Redesigning a minibinder for a Deinococcus PadR family transcriptional regulator

Target sequence: MNTREQLRLLILAVLERQPEHGYAIAQAIKARSDGLLNAREGTLYPALHALEAEGMVESHEHEIGGRVRREYRLTQKGGGALAKSRRQWEQQVRAVGAVIGGRYESQRMAGAGHAGPARRGHGPRQGRHAGPLAGRGSG

Starting binder, 69 residues: QSAEEEELLWSYLMNLLILYTAAKRGYMSPEDAIKEAKKIIEKMKKAGMSKEDIKEGEKVLKAIEKLAQ

All structures and binding effects here are predicted from modelled interfaces, not measured.

1. Binder Tyr27 lies against target Val93 and hydrogen-bonds to Arg94, Ser29 has no steady contact, and Asp53 pairs with target Arg40. Does changing tyrosine 27 to glutamate, serine 29 to asparagine and aspartate 53 to glutamate improve complementarity? Result: No, predicted binding worsens sharply, with no reliable placement. Losing the ring over Val93 may contribute.

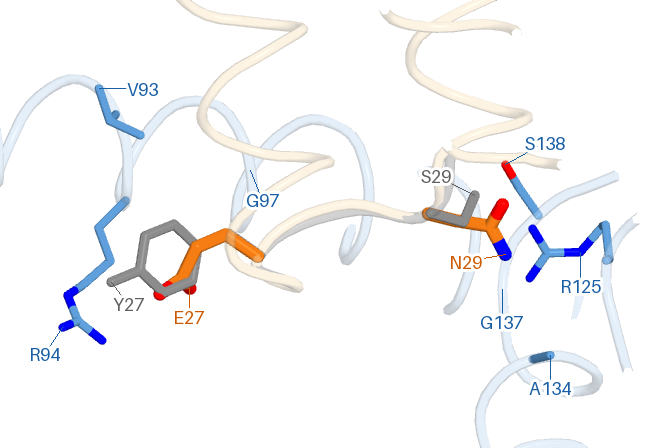
Tyrosine 27 to glutamate and serine 29 to asparagine, overlaid on the earlier pose near target Val93 and Arg94, with old side chains gray, new ones orange and target residues blue. The close-ups each come from a single predicted structure, whose polar contacts are dashed; the text counts only contacts that most of the models share.

2. Binder Ile18 rests on target Trp89, Gln92 and Val96, Arg25 pairs with target Glu90, and Glu36 touches target Ile100. Do isoleucine 18 to serine, arginine 25 to glutamine and glutamate 36 to lysine make a weaker binder? Result: Yes, much weaker in prediction, and its position is uncertain. Small, polar serine probably suits this greasy patch poorly.

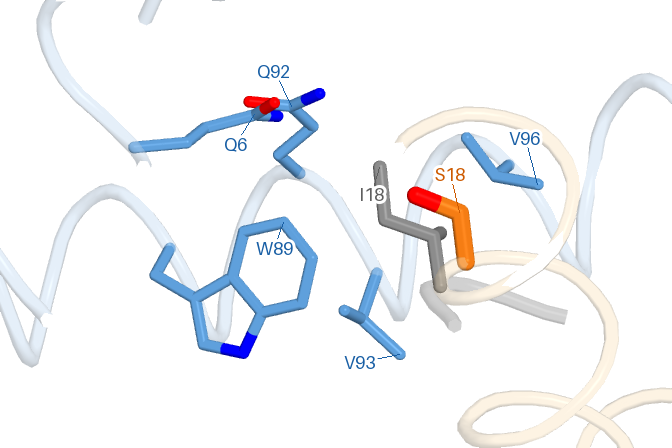
Isoleucine 18 to serine, near target Trp89, Gln92 and Val96.

3. Binder Glu6 hydrogen-bonds to the backbone of target Gly42 and Thr43, Tyr27 covers target Val93, and Ser29 and Gln69 lack steady contacts. Would glutamate 6 to tyrosine, tyrosine 27 to glutamate, serine 29 to leucine and glutamine 69 to leucine disrupt binding? Result: Yes, severely, and the prediction finds no convincing pose. Removing either the backbone-binding carboxylate or the ring at 27 could be responsible.

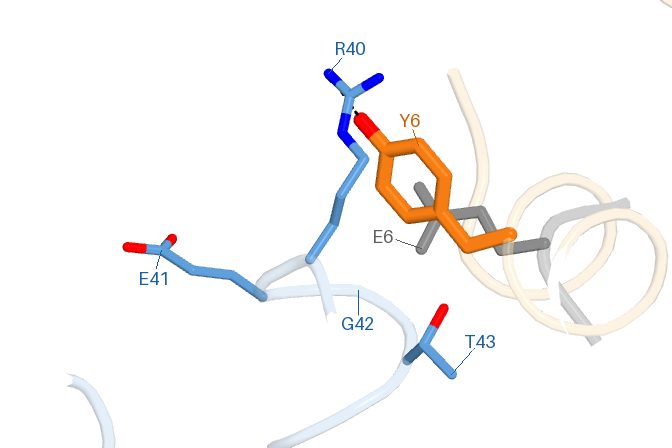
Glutamate 6 to tyrosine, beside target Arg40 through Thr43.

4. Binder Leu9 grazes target Arg40, Tyr27 meets target Val93 and Arg94, and Ser29 holds no steady contact. Plainly, do leucine 9 to tryptophan, tyrosine 27 to tryptophan and serine 29 to threonine help or harm? Result: They greatly harm predicted binding, leaving no dependable pose. Tryptophan may be too bulky at either site.

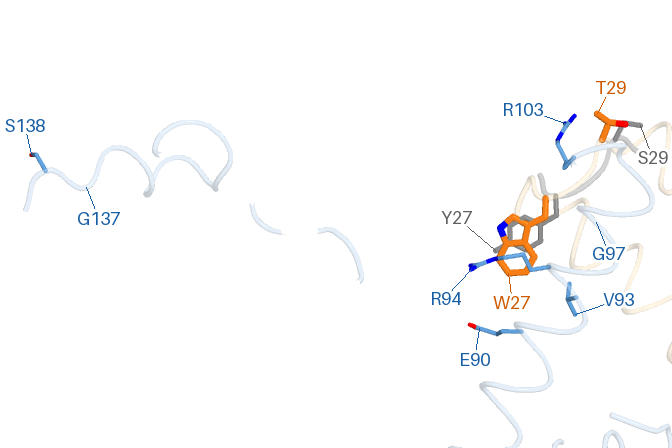
Tyrosine 27 to tryptophan and serine 29 to threonine, near target Val93 and Arg94.

5. Binder Glu6 bonds to the target's Gly42 and Thr43 backbone, Lys24 has no steady partner, and Arg25 forms a salt bridge with target Glu90. With glutamate 6 to aspartate, lysine 24 to arginine and arginine 25 to alanine, would binding strengthen? Result: Yes, greatly, by prediction, and this mutant replaces the starting design as the incumbent. Asp6 keeps the Gly42 bond, while binder Ala3, Glu7 and Leu9 gain contacts with target Gly42, Thr43 and Arg40, respectively. Neither Arg24 nor Ala25 engages steadily. The shorter acid may let the first helix sit closer.

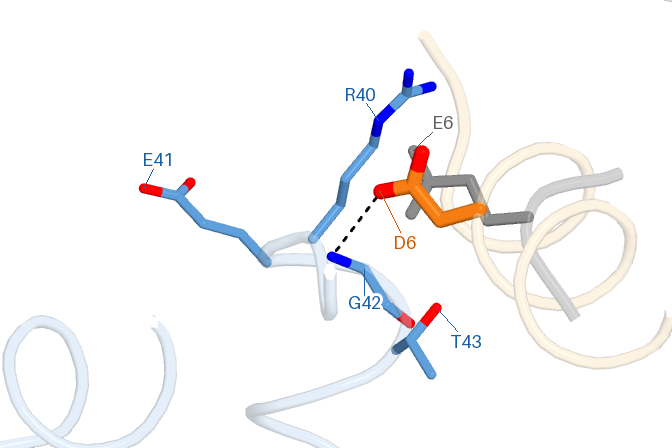
Glutamate 6 to aspartate, beside target Arg40 through Thr43.

6. Binder Tyr20 leans on target Leu36, and Asp53 pairs with target Arg40. Do tyrosine 20 to phenylalanine and aspartate 53 to arginine improve the fit? Result: No, computed binding is far worse, with no trustworthy pose. Arg53 would face a like charge, so repulsion is plausible, though the lost hydroxyl may also matter.

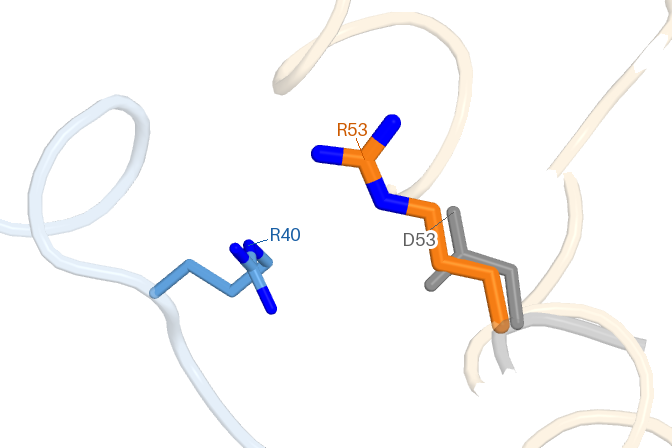
Aspartate 53 to arginine, with target Arg40.

7. Binder Trp10 hydrogen-bonds to the backbone of target Thr3 and spreads across Leu7, Leu10, Leu37 to Ala39, and Thr43. Binder Thr21 touches target Val93. Do tryptophan 10 to leucine and threonine 21 to asparagine weaken the binder? Result: No, it is predicted to be stronger and becomes the incumbent. Leu10 retains target Thr3, Leu7 and Thr43, Asn21 retains Val93, and binder Leu13 reaches target Leu37. Hydrogen bonds to Thr3 and Thr43 disappear, so the gain may reflect easier packing around a smaller side chain.

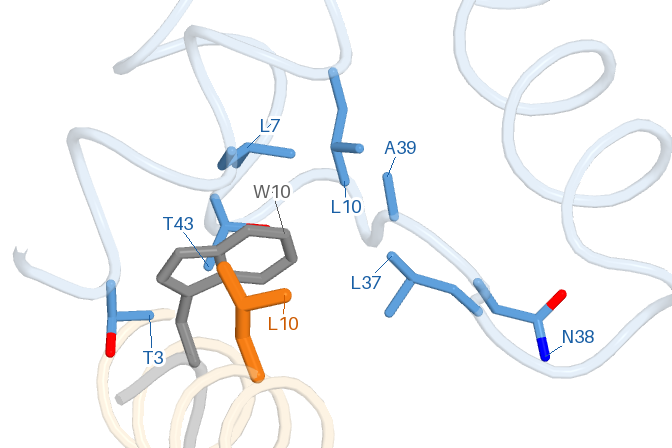
Tryptophan 10 to leucine, among target Thr3, Leu7, Leu37 and Thr43.

8. Binder Ser11 brushes target Thr3, while Arg24 and Ala25 have no steady partners. Would serine 11 to leucine, arginine 24 to leucine and alanine 25 to serine disrupt binding? Result: Yes, predicted binding falls steeply. The contacts hardly change and do not explain the loss.

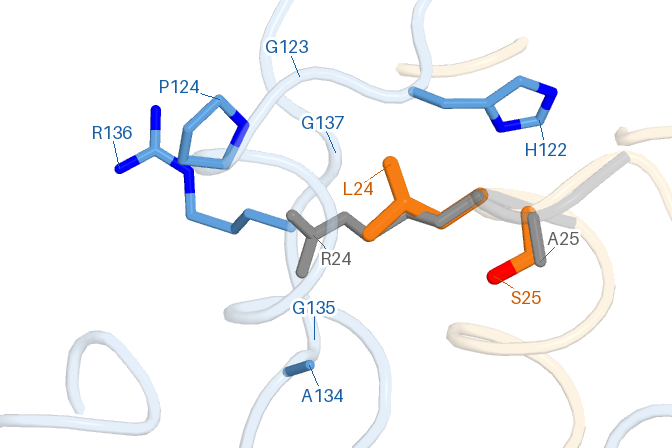
Arginine 24 to leucine and alanine 25 to serine, near target His122 and Gly135.

9. Binder Arg24 lacks a steady contact, Asp53 pairs with target Arg40, and Val60 rests on target Leu36. Do arginine 24 to leucine, aspartate 53 to glutamate and valine 60 to isoleucine help or harm? Result: Neither, really, in the prediction, so the incumbent stays. Leu24 skims target Gly135, Glu53 only grazes Arg40, and Ile60 keeps Leu36. The salt bridge seems dispensable here, and Leu24 alone probably does not explain the previous mutant's loss.

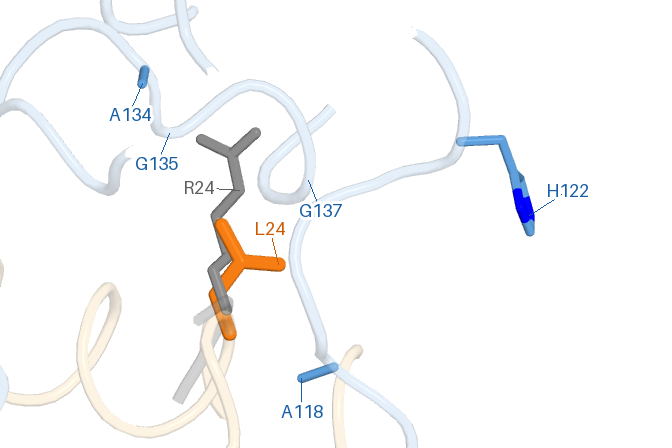
Arginine 24 to leucine, near target His122 and Gly135.

10. Binder Leu9 lies against target Arg40, and Ser11 lightly touches target Thr3. With leucine 9 to alanine and serine 11 to threonine, would binding get stronger? Result: No, it is expected to weaken greatly. Thr11 gains a hydrogen bond to Thr3 and binder Asp6 a salt bridge to Arg40, but Ala9 scarcely reaches Arg40 and binder Gln1 loses its bond there. The new polar contacts may not repay the lost packing.

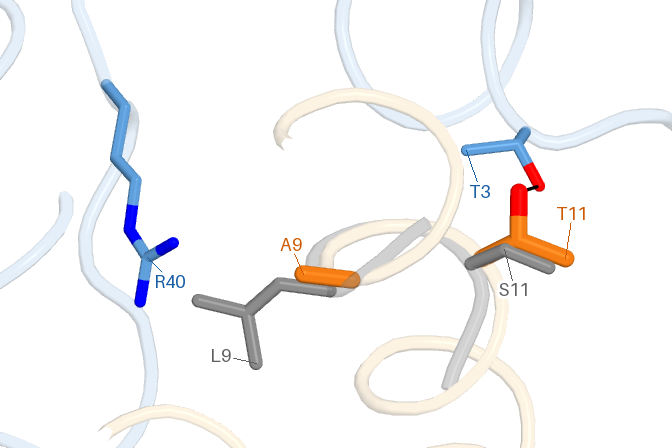
Serine 11 to threonine and leucine 9 to alanine, with target Thr3 and Arg40.

11. Binder Glu7 pairs with target Arg4, and Leu9 touches target Arg40. Binder Leu17 meets target Leu36 and Leu37, while Ile18 meets target Trp89, Gln92 and Val96. Do glutamate 7 to leucine, leucine 9 to phenylalanine, leucine 17 to tyrosine and isoleucine 18 to valine improve complementarity? Result: Yes, predicted binding improves, making this the incumbent. Leu7 lies on target Thr3, Arg4 and Thr43, Phe9 adds Asn38, and Val18 trades Gln92 for Val93. Tyr17 extends to target Ser33, Trp89 and Pro132, hydrogen-bonding to the proline's backbone. Broader packing probably helps, though no substitution can be credited alone.

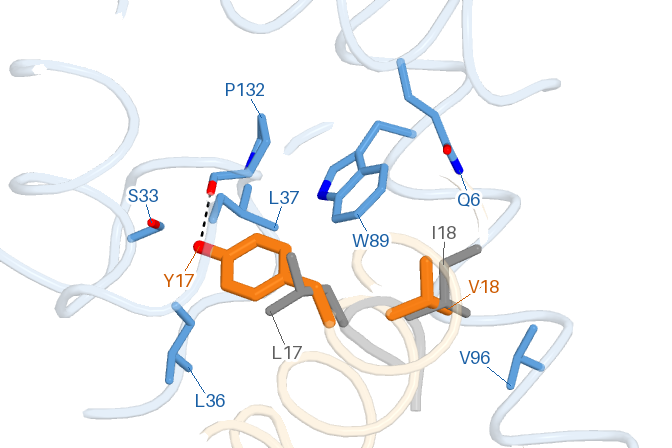
Leucine 17 to tyrosine and isoleucine 18 to valine, among target Leu36, Leu37, Trp89, Val96 and Pro132.

12. Binder Leu7 touches target Thr3, Arg4 and Thr43, Phe9 covers target Asn38 and Arg40, and Tyr20 meets target Leu36. Do leucine 7 to phenylalanine, phenylalanine 9 to isoleucine and tyrosine 20 to arginine make a weaker binder? Result: Yes, far weaker as modelled. Phe7 keeps the same partners, Ile9 loses Asn38, and Arg20 exchanges Leu36 for a salt bridge with target Asp34. Binder Leu13 also leaves target Leu37, and Tyr17 loses its Pro132 bond. Again, a new charge pair seems poor compensation for packing.

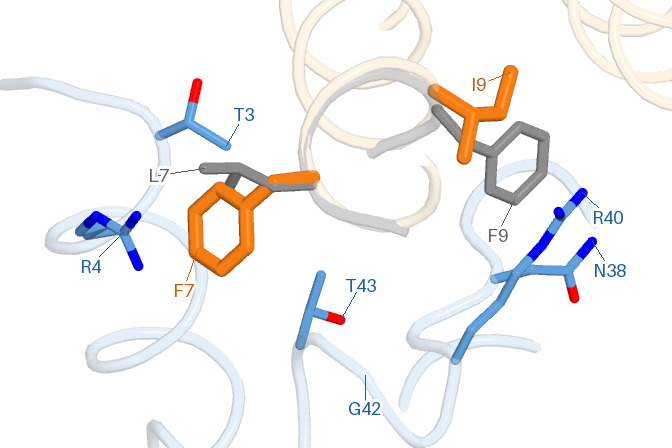
Leucine 7 to phenylalanine and phenylalanine 9 to isoleucine, near target Thr3, Arg4, Asn38 and Arg40.

13. Binder Ser11 touches target Thr3, and Leu13 meets target Leu37 and Asn38. Binder Val18 sits on target Trp89, Val93 and Val96, while Arg24 skims target Asp34, Arg128 and Gly135. Would serine 11 to glutamate, leucine 13 to isoleucine, valine 18 to alanine and arginine 24 to alanine disrupt binding? Result: Yes, the predicted disruption is large. The binder shifts, Glu11 and Ile13 make only glancing contact, both alanines lack steady partners, and binder Met14 leaves Trp89. Underfilling the hydrophobic patch is a likely contributor.

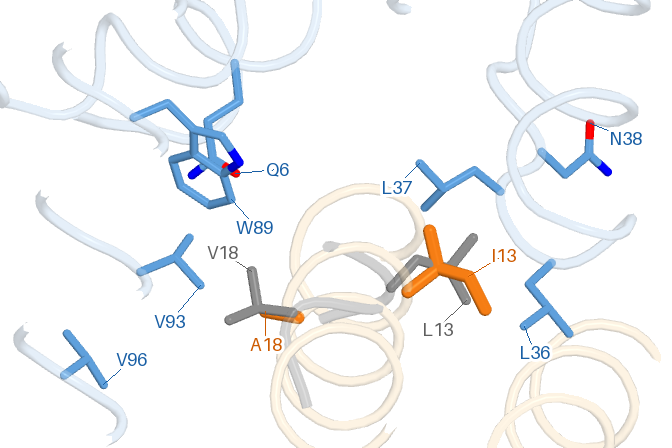
Valine 18 to alanine and leucine 13 to isoleucine, near target Leu37, Trp89, Val93 and Val96.

14. Binder Ala3 touches target Gly42, and Arg24 skims target Asp34, Arg128 and Gly135. Do alanine 3 to serine and arginine 24 to isoleucine help or harm? Result: Neither, as computed, and the incumbent remains. Ser3 keeps Gly42 and Ile24 brushes Arg128, suggesting that these peripheral sites allow some variety.

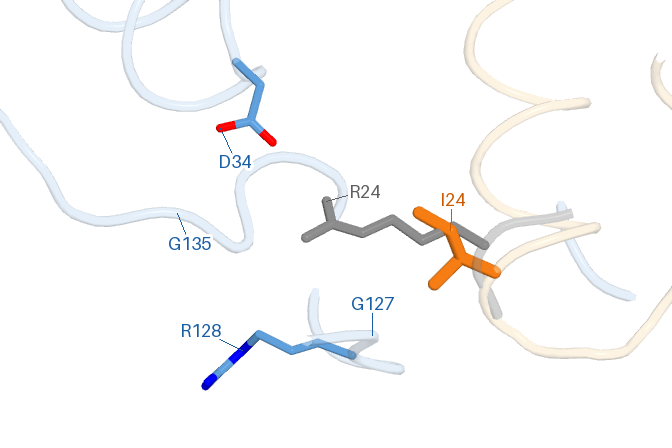
Arginine 24 to isoleucine, near target Asp34, Arg128 and Gly135.

15. Binder Leu10 contacts target Thr3, Leu7 and Thr43, Leu13 meets target Leu37 and Asn38, and Tyr20 rests on target Leu36. With leucine 10 to isoleucine, leucine 13 to glutamate and tyrosine 20 to asparagine, would binding strengthen? Result: No, the prediction is much weaker, with no reliable placement. Putting charged and polar groups against the target's leucines is probably costly.

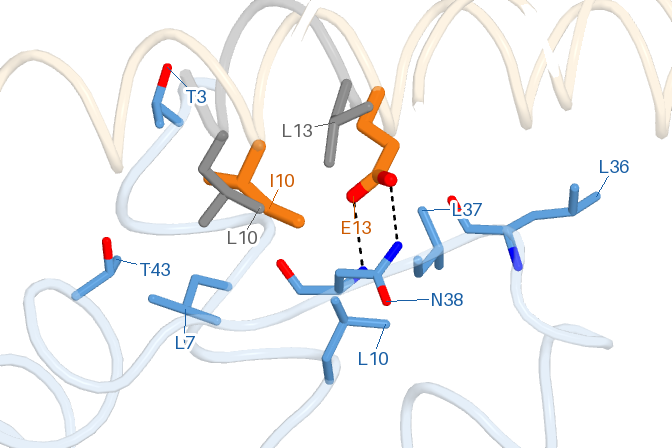
Leucine 10 to isoleucine and leucine 13 to glutamate, near target Thr3, Leu7, Leu37 and Asn38.

16. Binder Tyr20 touches target Leu36, and Glu36 touches target Ile100. Binder Ala22 grazes target Val93 and Gly97, as Gly26 does target Tyr104 and Arg108. Do tyrosine 20 to asparagine, alanine 22 to glutamine, glycine 26 to aspartate and glutamate 36 to tyrosine improve the fit? Result: No, predicted binding worsens greatly, and the pose is uncertain. Larger residues may crowd the target's helix, or the binder's loop may need glycine's flexibility.

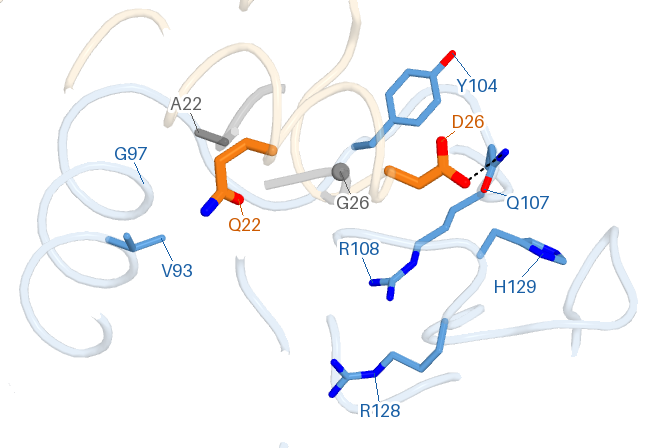
Glycine 26 to aspartate and alanine 22 to glutamine, near target Val93, Gly97, Tyr104 and Arg108.

17. Binder Leu19 brushes target Val96 and Ile100, and Glu36 lies against Ile100. Do leucine 19 to valine and glutamate 36 to alanine weaken the binder? Result: Yes, considerably, in the prediction. Val19 only skims Val96, Ala36 hardly reaches Ile100, and binder Leu10 loses target Thr43. Shortening both side chains probably leaves Ile100 poorly covered.

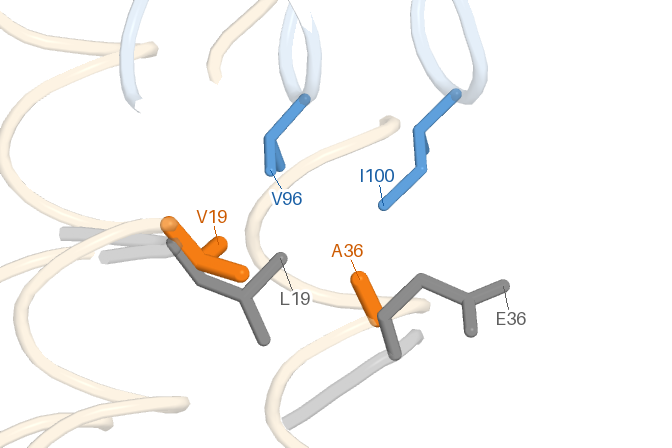
Glutamate 36 to alanine and leucine 19 to valine, with target Val96 and Ile100.

The best design is mutant 11, which also carries the substitutions of mutants 5 and 7. It is predicted to bind far better than the start, with a confidently modelled interface.

Final binder: QSAEEDLLFLSYLMNLYVLYNAARAGYMSPEDAIKEAKKIIEKMKKAGMSKEDIKEGEKVLKAIEKLAQ

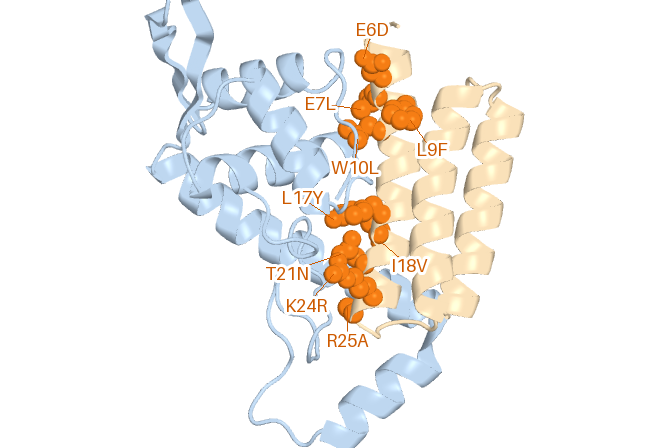
The final complex, with the target pale blue, the binder pale orange and side chains that differ from the start as orange spheres.

What does this target want? Every mutant combines substitutions, so individual preferences are inferences, but the predictions favor broad packing along the binder's first helix. At one end, they favor a short acid at binder position 6 for the backbone of target Gly42, leucines at 7 and 10 against target Thr3 and Thr43, and phenylalanine at 9 over target Asn38 and Arg40. In the middle, they favor binder Leu13, Met14, Tyr17 and Tyr20 around target Leu36 and Leu37, with a branched hydrophobic residue at 18 on target Trp89 and Val96. Farther along, they favor keeping binder Tyr27 on target Val93, and long side chains at 19, 28 and 36 near target Ile100.

Binder positions 3, 24 and 60 appear to allow some variation. The predictions discourage shrinking 9 or 18 to alanine, enlarging Ser11, placing polar residues at 13 or 18, putting a positive charge at 53 opposite target Arg40, and giving up packing to gain a salt bridge.